Q: The target is an addiction module toxin of the RelE/StbE family, from Lactobacillales: MKIEATTKFLKAAKKLKKKHYNIGKLSDAIQAIVDDDHGKLQGMKHHKLKGIWSGFDEIHIESNWLLIYYIEGDRLKLVLTDTGSHDNLFG

The starting nanobody, numbered sequentially along its chain, is: QVQLVESGGGLVQAGGSLRLSCAASGSISNYLFVGWYRQAPGKQRELVAAIDSDGDADYADSVKGRFTLSRDNAKNTVYLQMNSLKPEDTAVYYCNVLPINSYWGQGTQVTVSS

Backbone model:
């Protein structure tokens, strides 16, 4: 599976590391998606988004830390990662 | 896509030091982070240190104060200096870029004897 990331995702990931978030958890989450590890993804509360985000997936790396992505064929597209309320990210 | 080749592993007595090298086939200055991971038998691969493009490094609690991560952009290489090695540091060590590279190299074995 090939992995791609938006500019928005890359900027957010750098900001989180500068704040000393555990980037290992982000790496583990991405690996779980690549491996299609249903147990790990269910533990991260995987679900499909609605409305204007229909077609996108969400997992929680931590309770307040999310990762938005989608899979298109053999490609994983990393769209957004951030901490904070769901409303602030989609609002 | 960048390919990463790990080297510098070996057998060392507890308290000793090793320096691991992570050589990239392409420029690593374009990636956000380069990380060193390790995997002991029967355990999951874990991130032990990561360095960003500005040279800012973070470490797992288990290795803080003993491991130092640095990068040499001219040589396209990241180094992991491991000091005060313990038997629990025994593992295969891998480097990879974050957030994107699904390819893992063969790694380099580090064995710390008591």

All structures and changes in binding here are computed, not measured.

Leu32→Trp + Phe33→Tyr + Asp54→Ala: keep or toss, binding-wise?

A: Toss; predicted binding worsens sharply. In CDR1, Leu32 rests against the target's Leu10 and Lys14, and Phe33 against its Lys17 and Ile23. Asp54, in CDR2, forms salt bridges with target Lys14 and Lys18. The mutant has no reliable placement, so added bulk and lost charge both remain suspects.

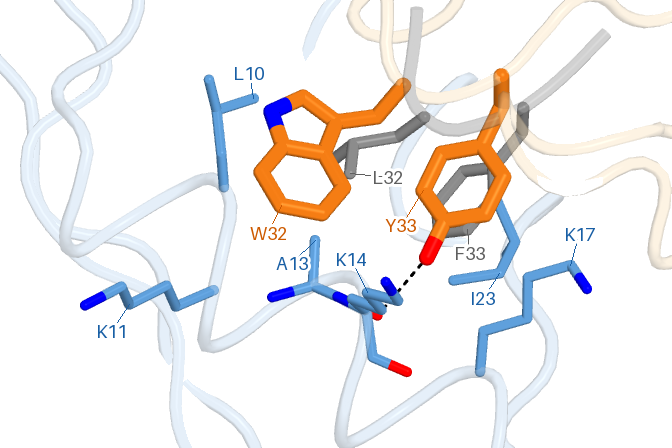
Leu32→Trp and Phe33→Tyr near Leu10, Lys14, Lys17 and Ile23, with old side chains gray, new ones orange and target residues blue. Only one of the repeated predictions is pictured each time, with dashes for its possible hydrogen bonds; the text goes by what most predictions agree on, which may be fewer bonds.

Q: Is the Asp52→Ala + Leu98→Arg + Ile100→Tyr mutant going to bind the target worse?

A: Yes, far worse in the prediction, with no dependable binding arrangement. Alanine cannot keep CDR2 Asp52's salt bridge to target Lys18. In CDR3, arginine puts a positive charge where Leu98 meets target Ser27, and tyrosine replaces an isoleucine that only grazes target Ile3. Their effects cannot be separated.

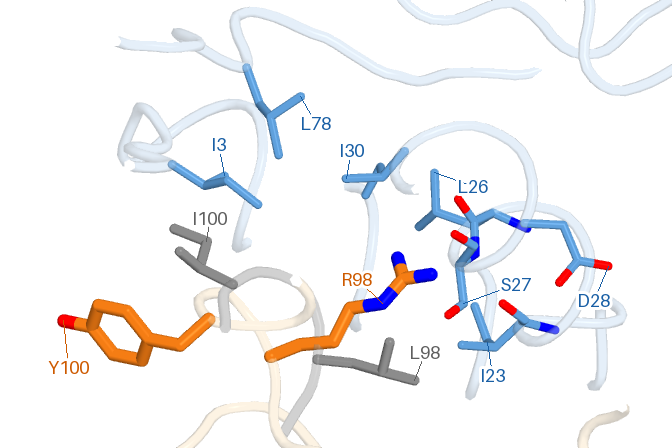
Leu98→Arg and Ile100→Tyr, overlaid on the parent's pose, near target Ile3, Ser27 and Ile30.

Q: Would Ile100→Ala disrupt binding?

A: No, predicted binding looks undisturbed, and the parent sequence stays. Alanine brushes target Ile3 just as isoleucine does, suggesting that the larger side chain contributes little.

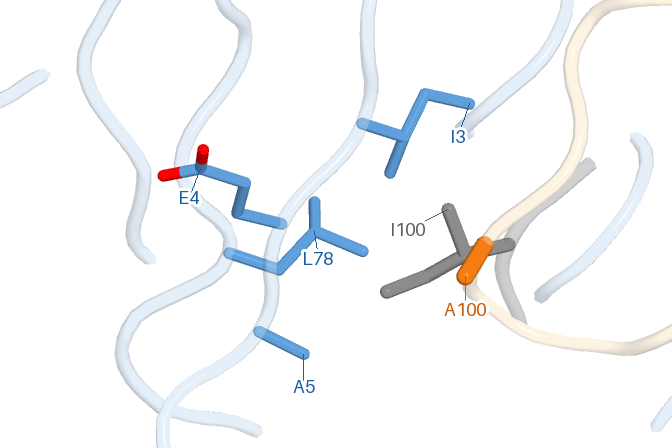
Ile100→Ala beside target Ile3, Ala5 and Leu78.

Q: True or false: compared with the parent sequence, Leu32→Val + Ile100→Tyr changes binding very little.

A: False; predicted binding improves, and this becomes the parent sequence. Tyr100 reaches the target's Ile3, Ala5, Ile30 and Leu78, a hydrophobic patch that plausibly suits a broad ring. Val32 gives up leucine's contacts, but neighboring Asn30 gains a backbone hydrogen bond to target Lys14, and Tyr31 meets target Leu10 and Lys11. Either mutation could contribute.

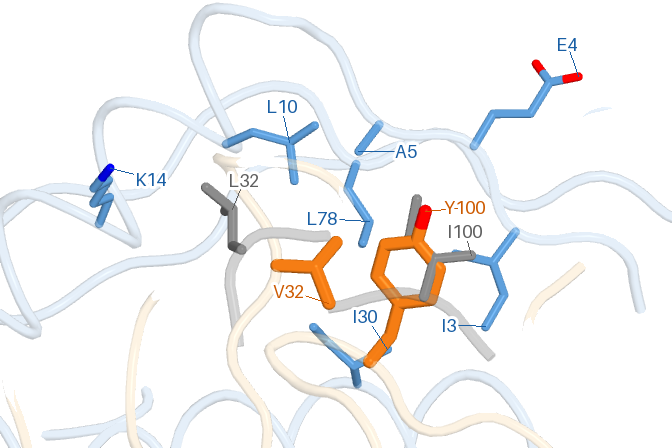
Ile100→Tyr and Leu32→Val with target Ile3, Ala5, Leu10, Lys14, Ile30 and Leu78.

Q: Assess whether the Phe33→Leu mutant is likely to gain or lose affinity.

A: It is predicted to lose affinity, so Phe33 stays. The ring now spans target Ala13, Lys14, Lys17 and Ile23, while leucine reaches only the last two. The binder's Asn30 also loses its hydrogen bond. A flat ring probably covers the hydrocarbon stems of these lysines better.

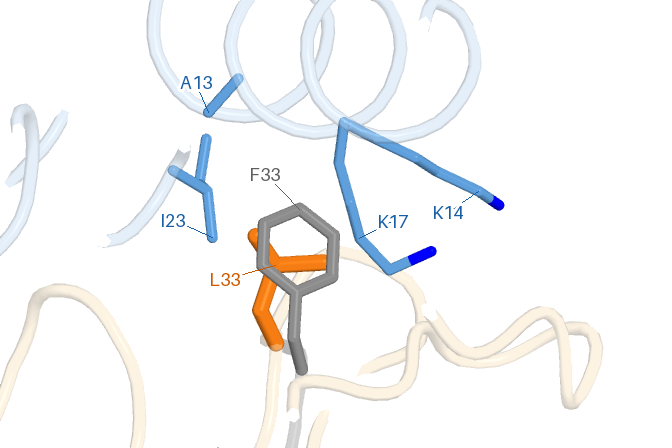
Phe33→Leu facing target Ala13, Lys14, Lys17 and Ile23.

Q: Ile51→Met + Asp56→Gly: keep or toss?

A: Toss; modelled binding worsens. Both sit in CDR2, where position 51 hardly reaches target Lys17 with either side chain. Gly56 keeps the backbone hydrogen bond to Lys17 but loses aspartate's salt bridge to target Lys18, a plausible cost. In CDR1, Asn30 and Tyr31 lose their contacts, though Val32 picks up target Leu10.

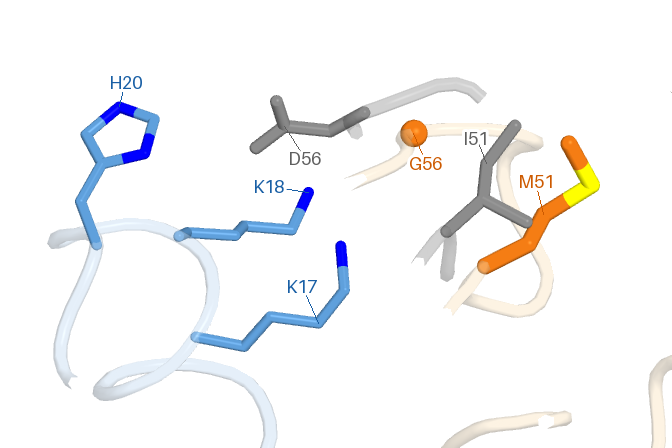
Asp56→Gly and Ile51→Met near target Lys17, Lys18 and His20.

Q: Is the Phe33→Leu + Tyr100→Trp + Asn101→Val mutant going to bind worse?

A: Yes, it is expected to bind much worse. Leu33 again sheds target Ala13 and Lys14. In CDR3, Val101 trades asparagine's hydrogen bond to target Ser27 for a faint contact with Gln31. Trp100 keeps tyrosine's partners and adds target Leu10, but that does not rescue the combination.

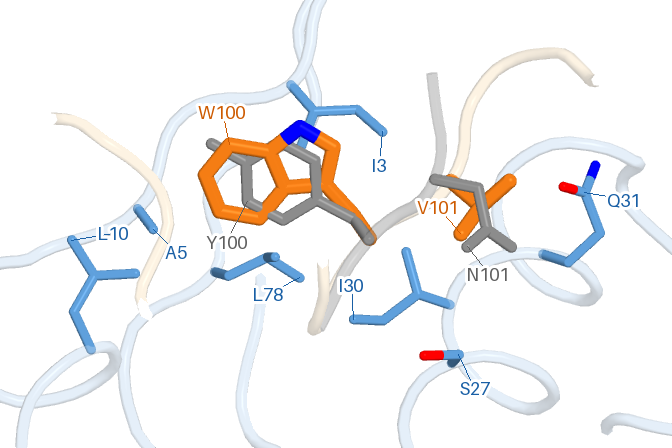
Tyr100→Trp and Asn101→Val among target Ile3, Leu10, Ser27, Ile30 and Gln31.

Q: Would Ile51→Thr + Ser53→Thr + Leu98→Asp disrupt binding?

A: Yes, predicted binding is badly disrupted, leaving no trustworthy complex. Ile51 is marginal to the interface, while CDR2 Ser53 hydrogen-bonds to target Lys14. Leu98 now lies against target Ile23, and a charge beside that nonpolar side chain may be costly, though neither threonine is cleared.

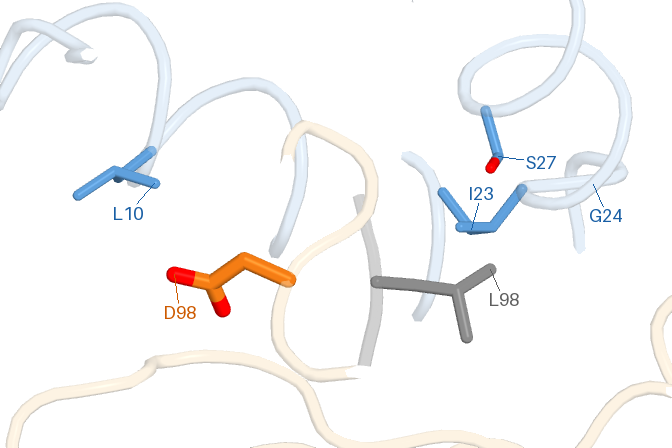
Leu98→Asp near target Leu10, Ile23, Gly24 and Ser27.

Q: True or false: Asp54→Tyr + Asp58→Pro changes binding very little.

A: False; computed binding deteriorates greatly, and the mutant's placement is uncertain. Asp54 pairs with target Lys14 and Lys18, while Asp58 pairs with target Lys17 and hydrogen-bonds to His20. Removing both acids from CDR2 probably weakens its match to this basic surface, and proline may also strain the backbone.

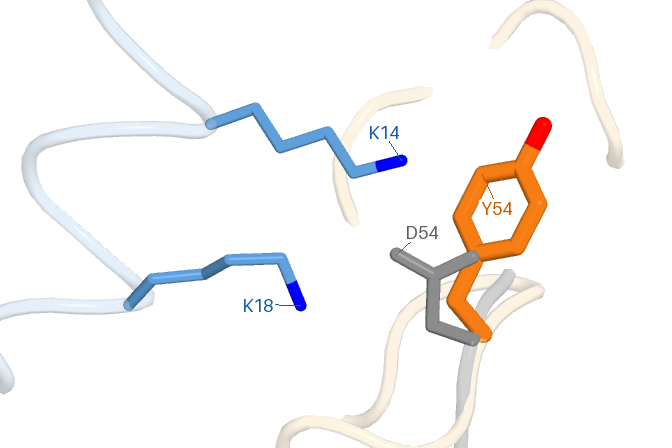
Asp54→Tyr, overlaid on the parent's pose, beside target Lys14 and Lys18.

Q: Is Asp52→Met + Asp58→Trp likely to gain or lose affinity?

A: Likely to lose a great deal, by the prediction. Met52 leans on target Lys17 and Trp58 on Lys17 and Ile23, replacing the aspartates' salt bridges and the His20 hydrogen bond. The binder's Asp56 and Ala57 gain polar links to Lys17, but Asn30 and Tyr31 lose their contacts. Nonpolar contact seems a poor substitute here.

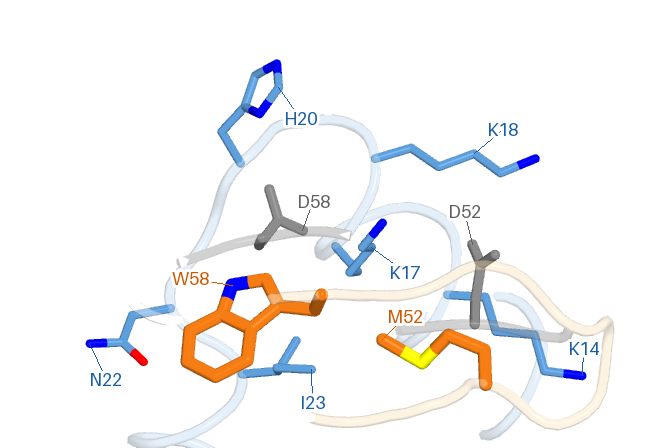
Asp58→Trp and Asp52→Met near target Lys17, Lys18, His20 and Ile23.

Q: Asn30→Lys + Asp58→Tyr: keep or toss?

A: Toss; predicted binding falls steeply. Lys30 loses the backbone hydrogen bond to target Lys14 and brings positive charge toward a lysine-rich helix. Tyr58 lies against target Lys17, Asn22 and Ile23 and hydrogen-bonds to Asn22, but gives up aspartate's polar links to Lys17 and His20. The binder's Asp52 also loses its salt bridge.

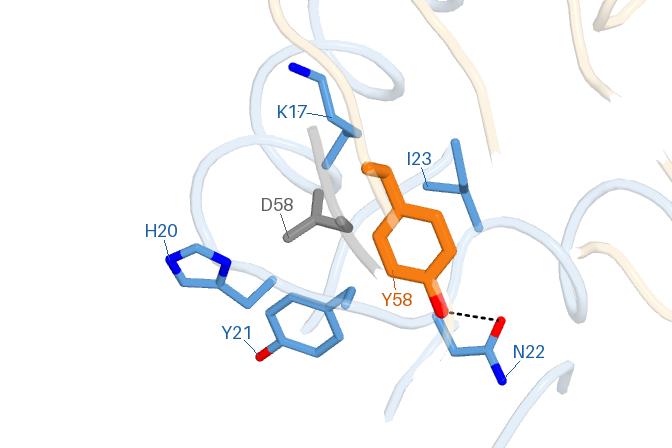
Asp58→Tyr beside target Lys17, His20, Asn22 and Ile23.

Q: Will Phe33→Leu + Ala50→Leu + Asp54→Trp bind worse?

A: Yes, far worse as modelled, with no convincing fit. Leu33 is already unfavorable alone, and Trp54 cannot make Asp54's salt bridges. CDR2 Ala50 sits close enough to target Lys17 for a backbone hydrogen bond, so leucine might crowd that spot.

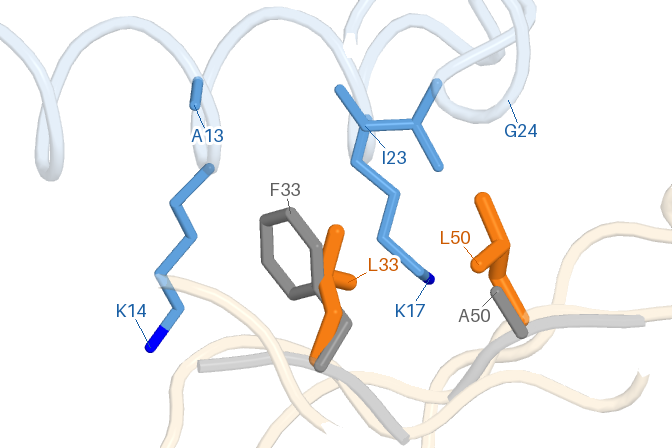
Phe33→Leu and Ala50→Leu, overlaid on the parent's pose, near target Lys14, Lys17 and Ile23.

Q: Would Asp58→His disrupt binding?

A: Yes, this mutation alone severely disrupts predicted binding and leaves the complex unresolved. Histidine removes the charge that pairs with target Lys17 and puts a ring where aspartate hydrogen-bonds to target His20. Either shape or charge could be responsible.

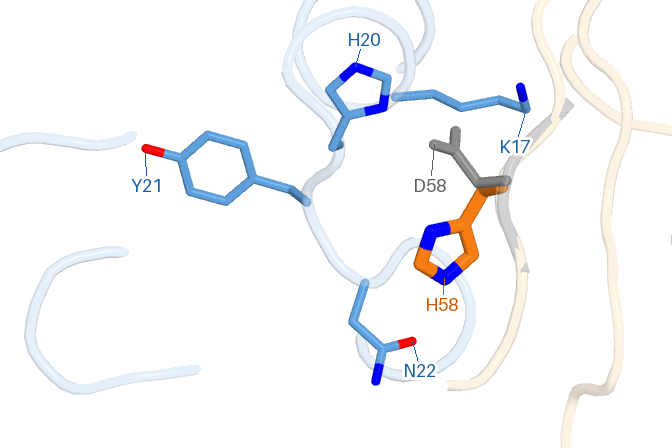
Asp58→His, overlaid on the parent's pose, near target Lys17, His20 and Asn22.

Q: True or false: Asp52→Asn + Ser53→Pro + Asn101→Gln changes binding very little.

A: False; predicted binding deteriorates sharply, and no clear binding mode emerges. Asn52 lacks the charge for a salt bridge to target Lys18, and Pro53 lacks serine's hydrogen-bonding groups beside target Lys14. Gln101 lengthens a side chain that hydrogen-bonds to target Ser27. No single cause stands out.

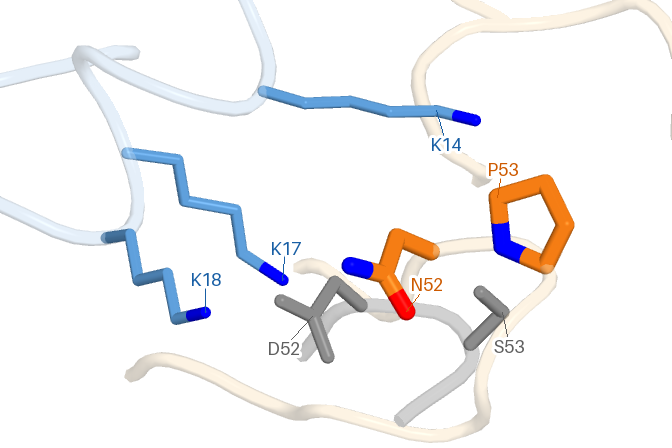
Asp52→Asn and Ser53→Pro near target Lys14, Lys17 and Lys18.

Q: Assess whether Asn30→Asp + Ala57→Thr + Asp58→Asn is likely to gain or lose affinity.

A: It is predicted to gain affinity and becomes the parent sequence. Asn58 hydrogen-bonds to target His20 and to Lys17, including its backbone, while the binder's Asp56 gains a salt bridge to Lys17. That suggests compact polar geometry matters more than charge at 58. Asp30 loses the bond to target Lys14 and only skims Leu10, and Thr57, like alanine, scarcely reaches Lys17. Val32 gains target Ala13 and Lys14 as Tyr31 lets go. The credit cannot be divided among the three.

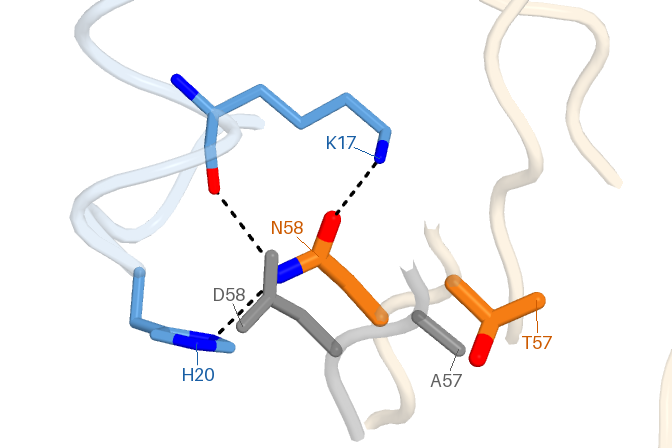
Asp58→Asn and Ala57→Thr beside target Lys17 and His20.

Q: Asn101→Leu: keep or toss?

A: Keep; predicted binding improves, making this the parent sequence. By now Asn101 has lost its bond to target Ser27 and only grazes Ile3. Leucine settles against target Ser27 and Ile30, and the binder's Asn58 gains contact with target Ile23. Leucine probably covers nonpolar surface that asparagine leaves unused.

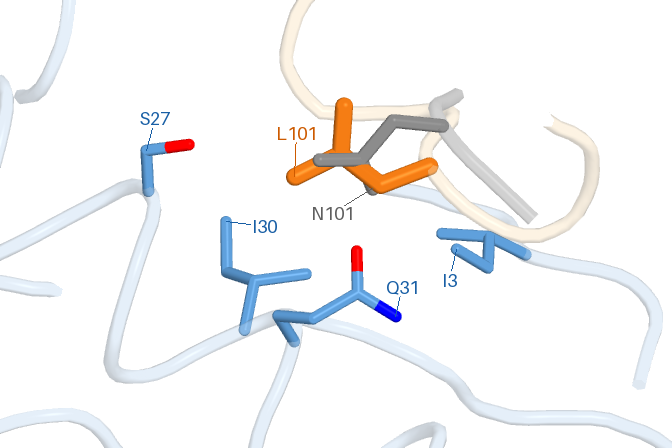
Asn101→Leu near target Ile3, Ser27, Ile30 and Gln31.

Q: Is the Asp30→Ile + Ser102→Arg mutant going to bind worse?

A: Yes, much worse in the prediction, with no credible placement. In the current parent, Asp30 contacts target Leu10 and forms a salt bridge with Lys14, which isoleucine cannot do. Arginine replaces the small CDR3 serine that hydrogen-bonds to the backbone of target Met1. Either change could be damaging.

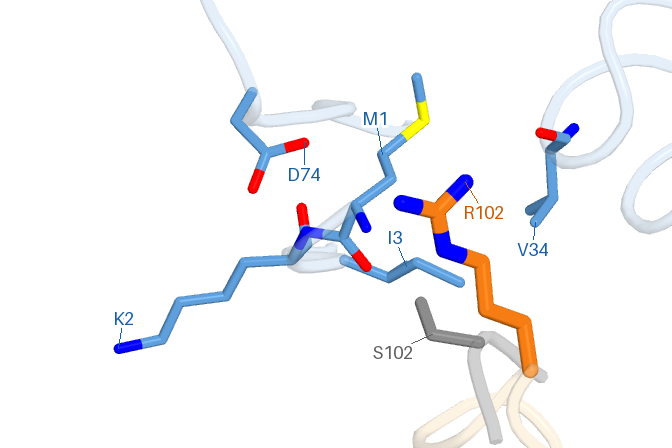
Ser102→Arg, overlaid on the parent's pose, near target Met1, Lys2 and Ile3.

Q: Would Tyr59→Asn + Ser102→Thr disrupt binding?

A: Yes, computed binding is heavily disrupted. Thr102 touches target Ile3 instead of bonding to the Met1 backbone. The binder's Asp30 loses its contacts, although Phe33 and Asp54 gain some. CDR2 position 59 has no lasting target contact before or after, so any effect there is presumably indirect. The contacts do not fully explain so large a drop.

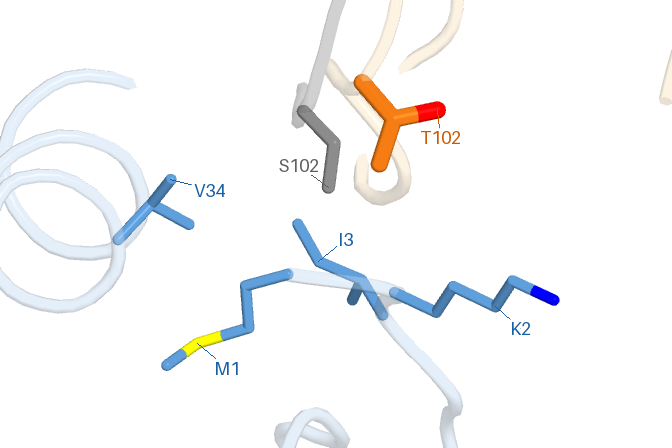
Ser102→Thr beside target Met1, Lys2, Ile3 and Val34.

Q: True or false: Phe33→Ala + Ile51→Leu changes binding very little.

A: False; predicted binding deteriorates, and the parent sequence stays. Ala33 keeps target Lys17 but loses Ile23, while Leu51 remains as peripheral as isoleucine. The binder's Ser29, Val32 and Leu98 gain contacts, but Asp30 loses its own. Losing the ring is the likelier cause, given the result for Phe33→Leu.

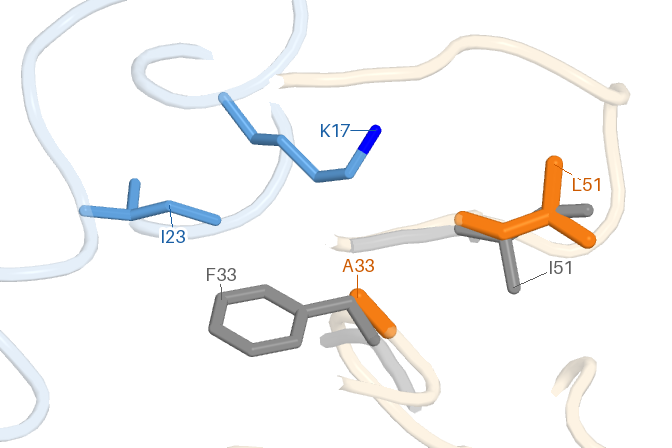
Phe33→Ala and Ile51→Leu near target Lys17 and Ile23.

Q: Which sequence comes out best overall?

A: The one carrying Asn30→Asp + Leu32→Val + Ala57→Thr + Asp58→Asn + Ile100→Tyr + Asn101→Leu. It has a confidently modelled interface and is predicted to bind far better than the start: QVQLVESGGGLVQAGGSLRLSCAASGSISDYVFVGWYRQAPGKQRELVAAIDSDGDTNYADSVKGRFTLSRDNAKNTVYLQMNSLKPEDTAVYYCNVLPYLSYWGQGTQVTVSS

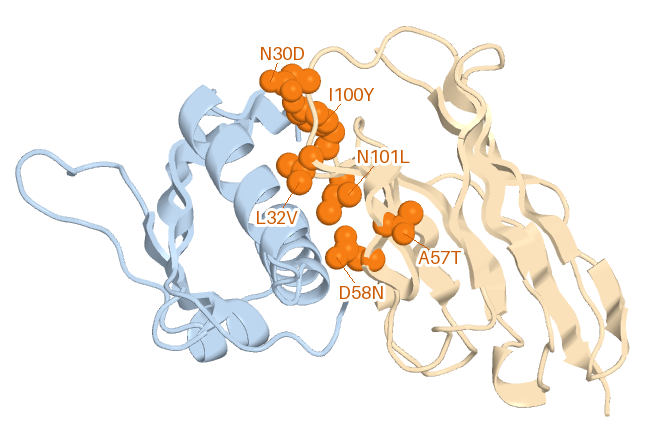
The final complex, with the target pale blue, the binder pale orange and side chains that differ from the start as orange spheres.

Q: What does this target want from a binder?

A: The predictions favor acidic and compact polar side chains against the target's Lys14, Lys17, Lys18 and His20. The binder's Asp30, Asp52, Asp54 and Asp56 supply salt bridges, and Asn58 supplies hydrogen bonds. Beside them, position 33 prefers phenylalanine, lying across target Lys17 and Ile23.

In CDR3, they favor hydrophobic coverage: Leu98 and Leu101 against target Ser27 and Ile30, Pro99 against Phe9, Leu10 and Leu78, and Tyr100, which ends up contacting just Ile3. Little Ser102 bonds to the target's Met1 backbone. The framework, never mutated, adds Leu47 against target Ile23 and Gly24, and hydrogen bonds from Tyr37, Gln44 and Trp104 to target Ser27, Lys40 and Gln31, respectively.

The predictions argue most directly against leucine at 33 and histidine at 58. On evidence from combined mutations only, they also disfavor other rings at 58, removing the acids at 52, 54 or 56, putting a charge at 98 and enlarging Ser102.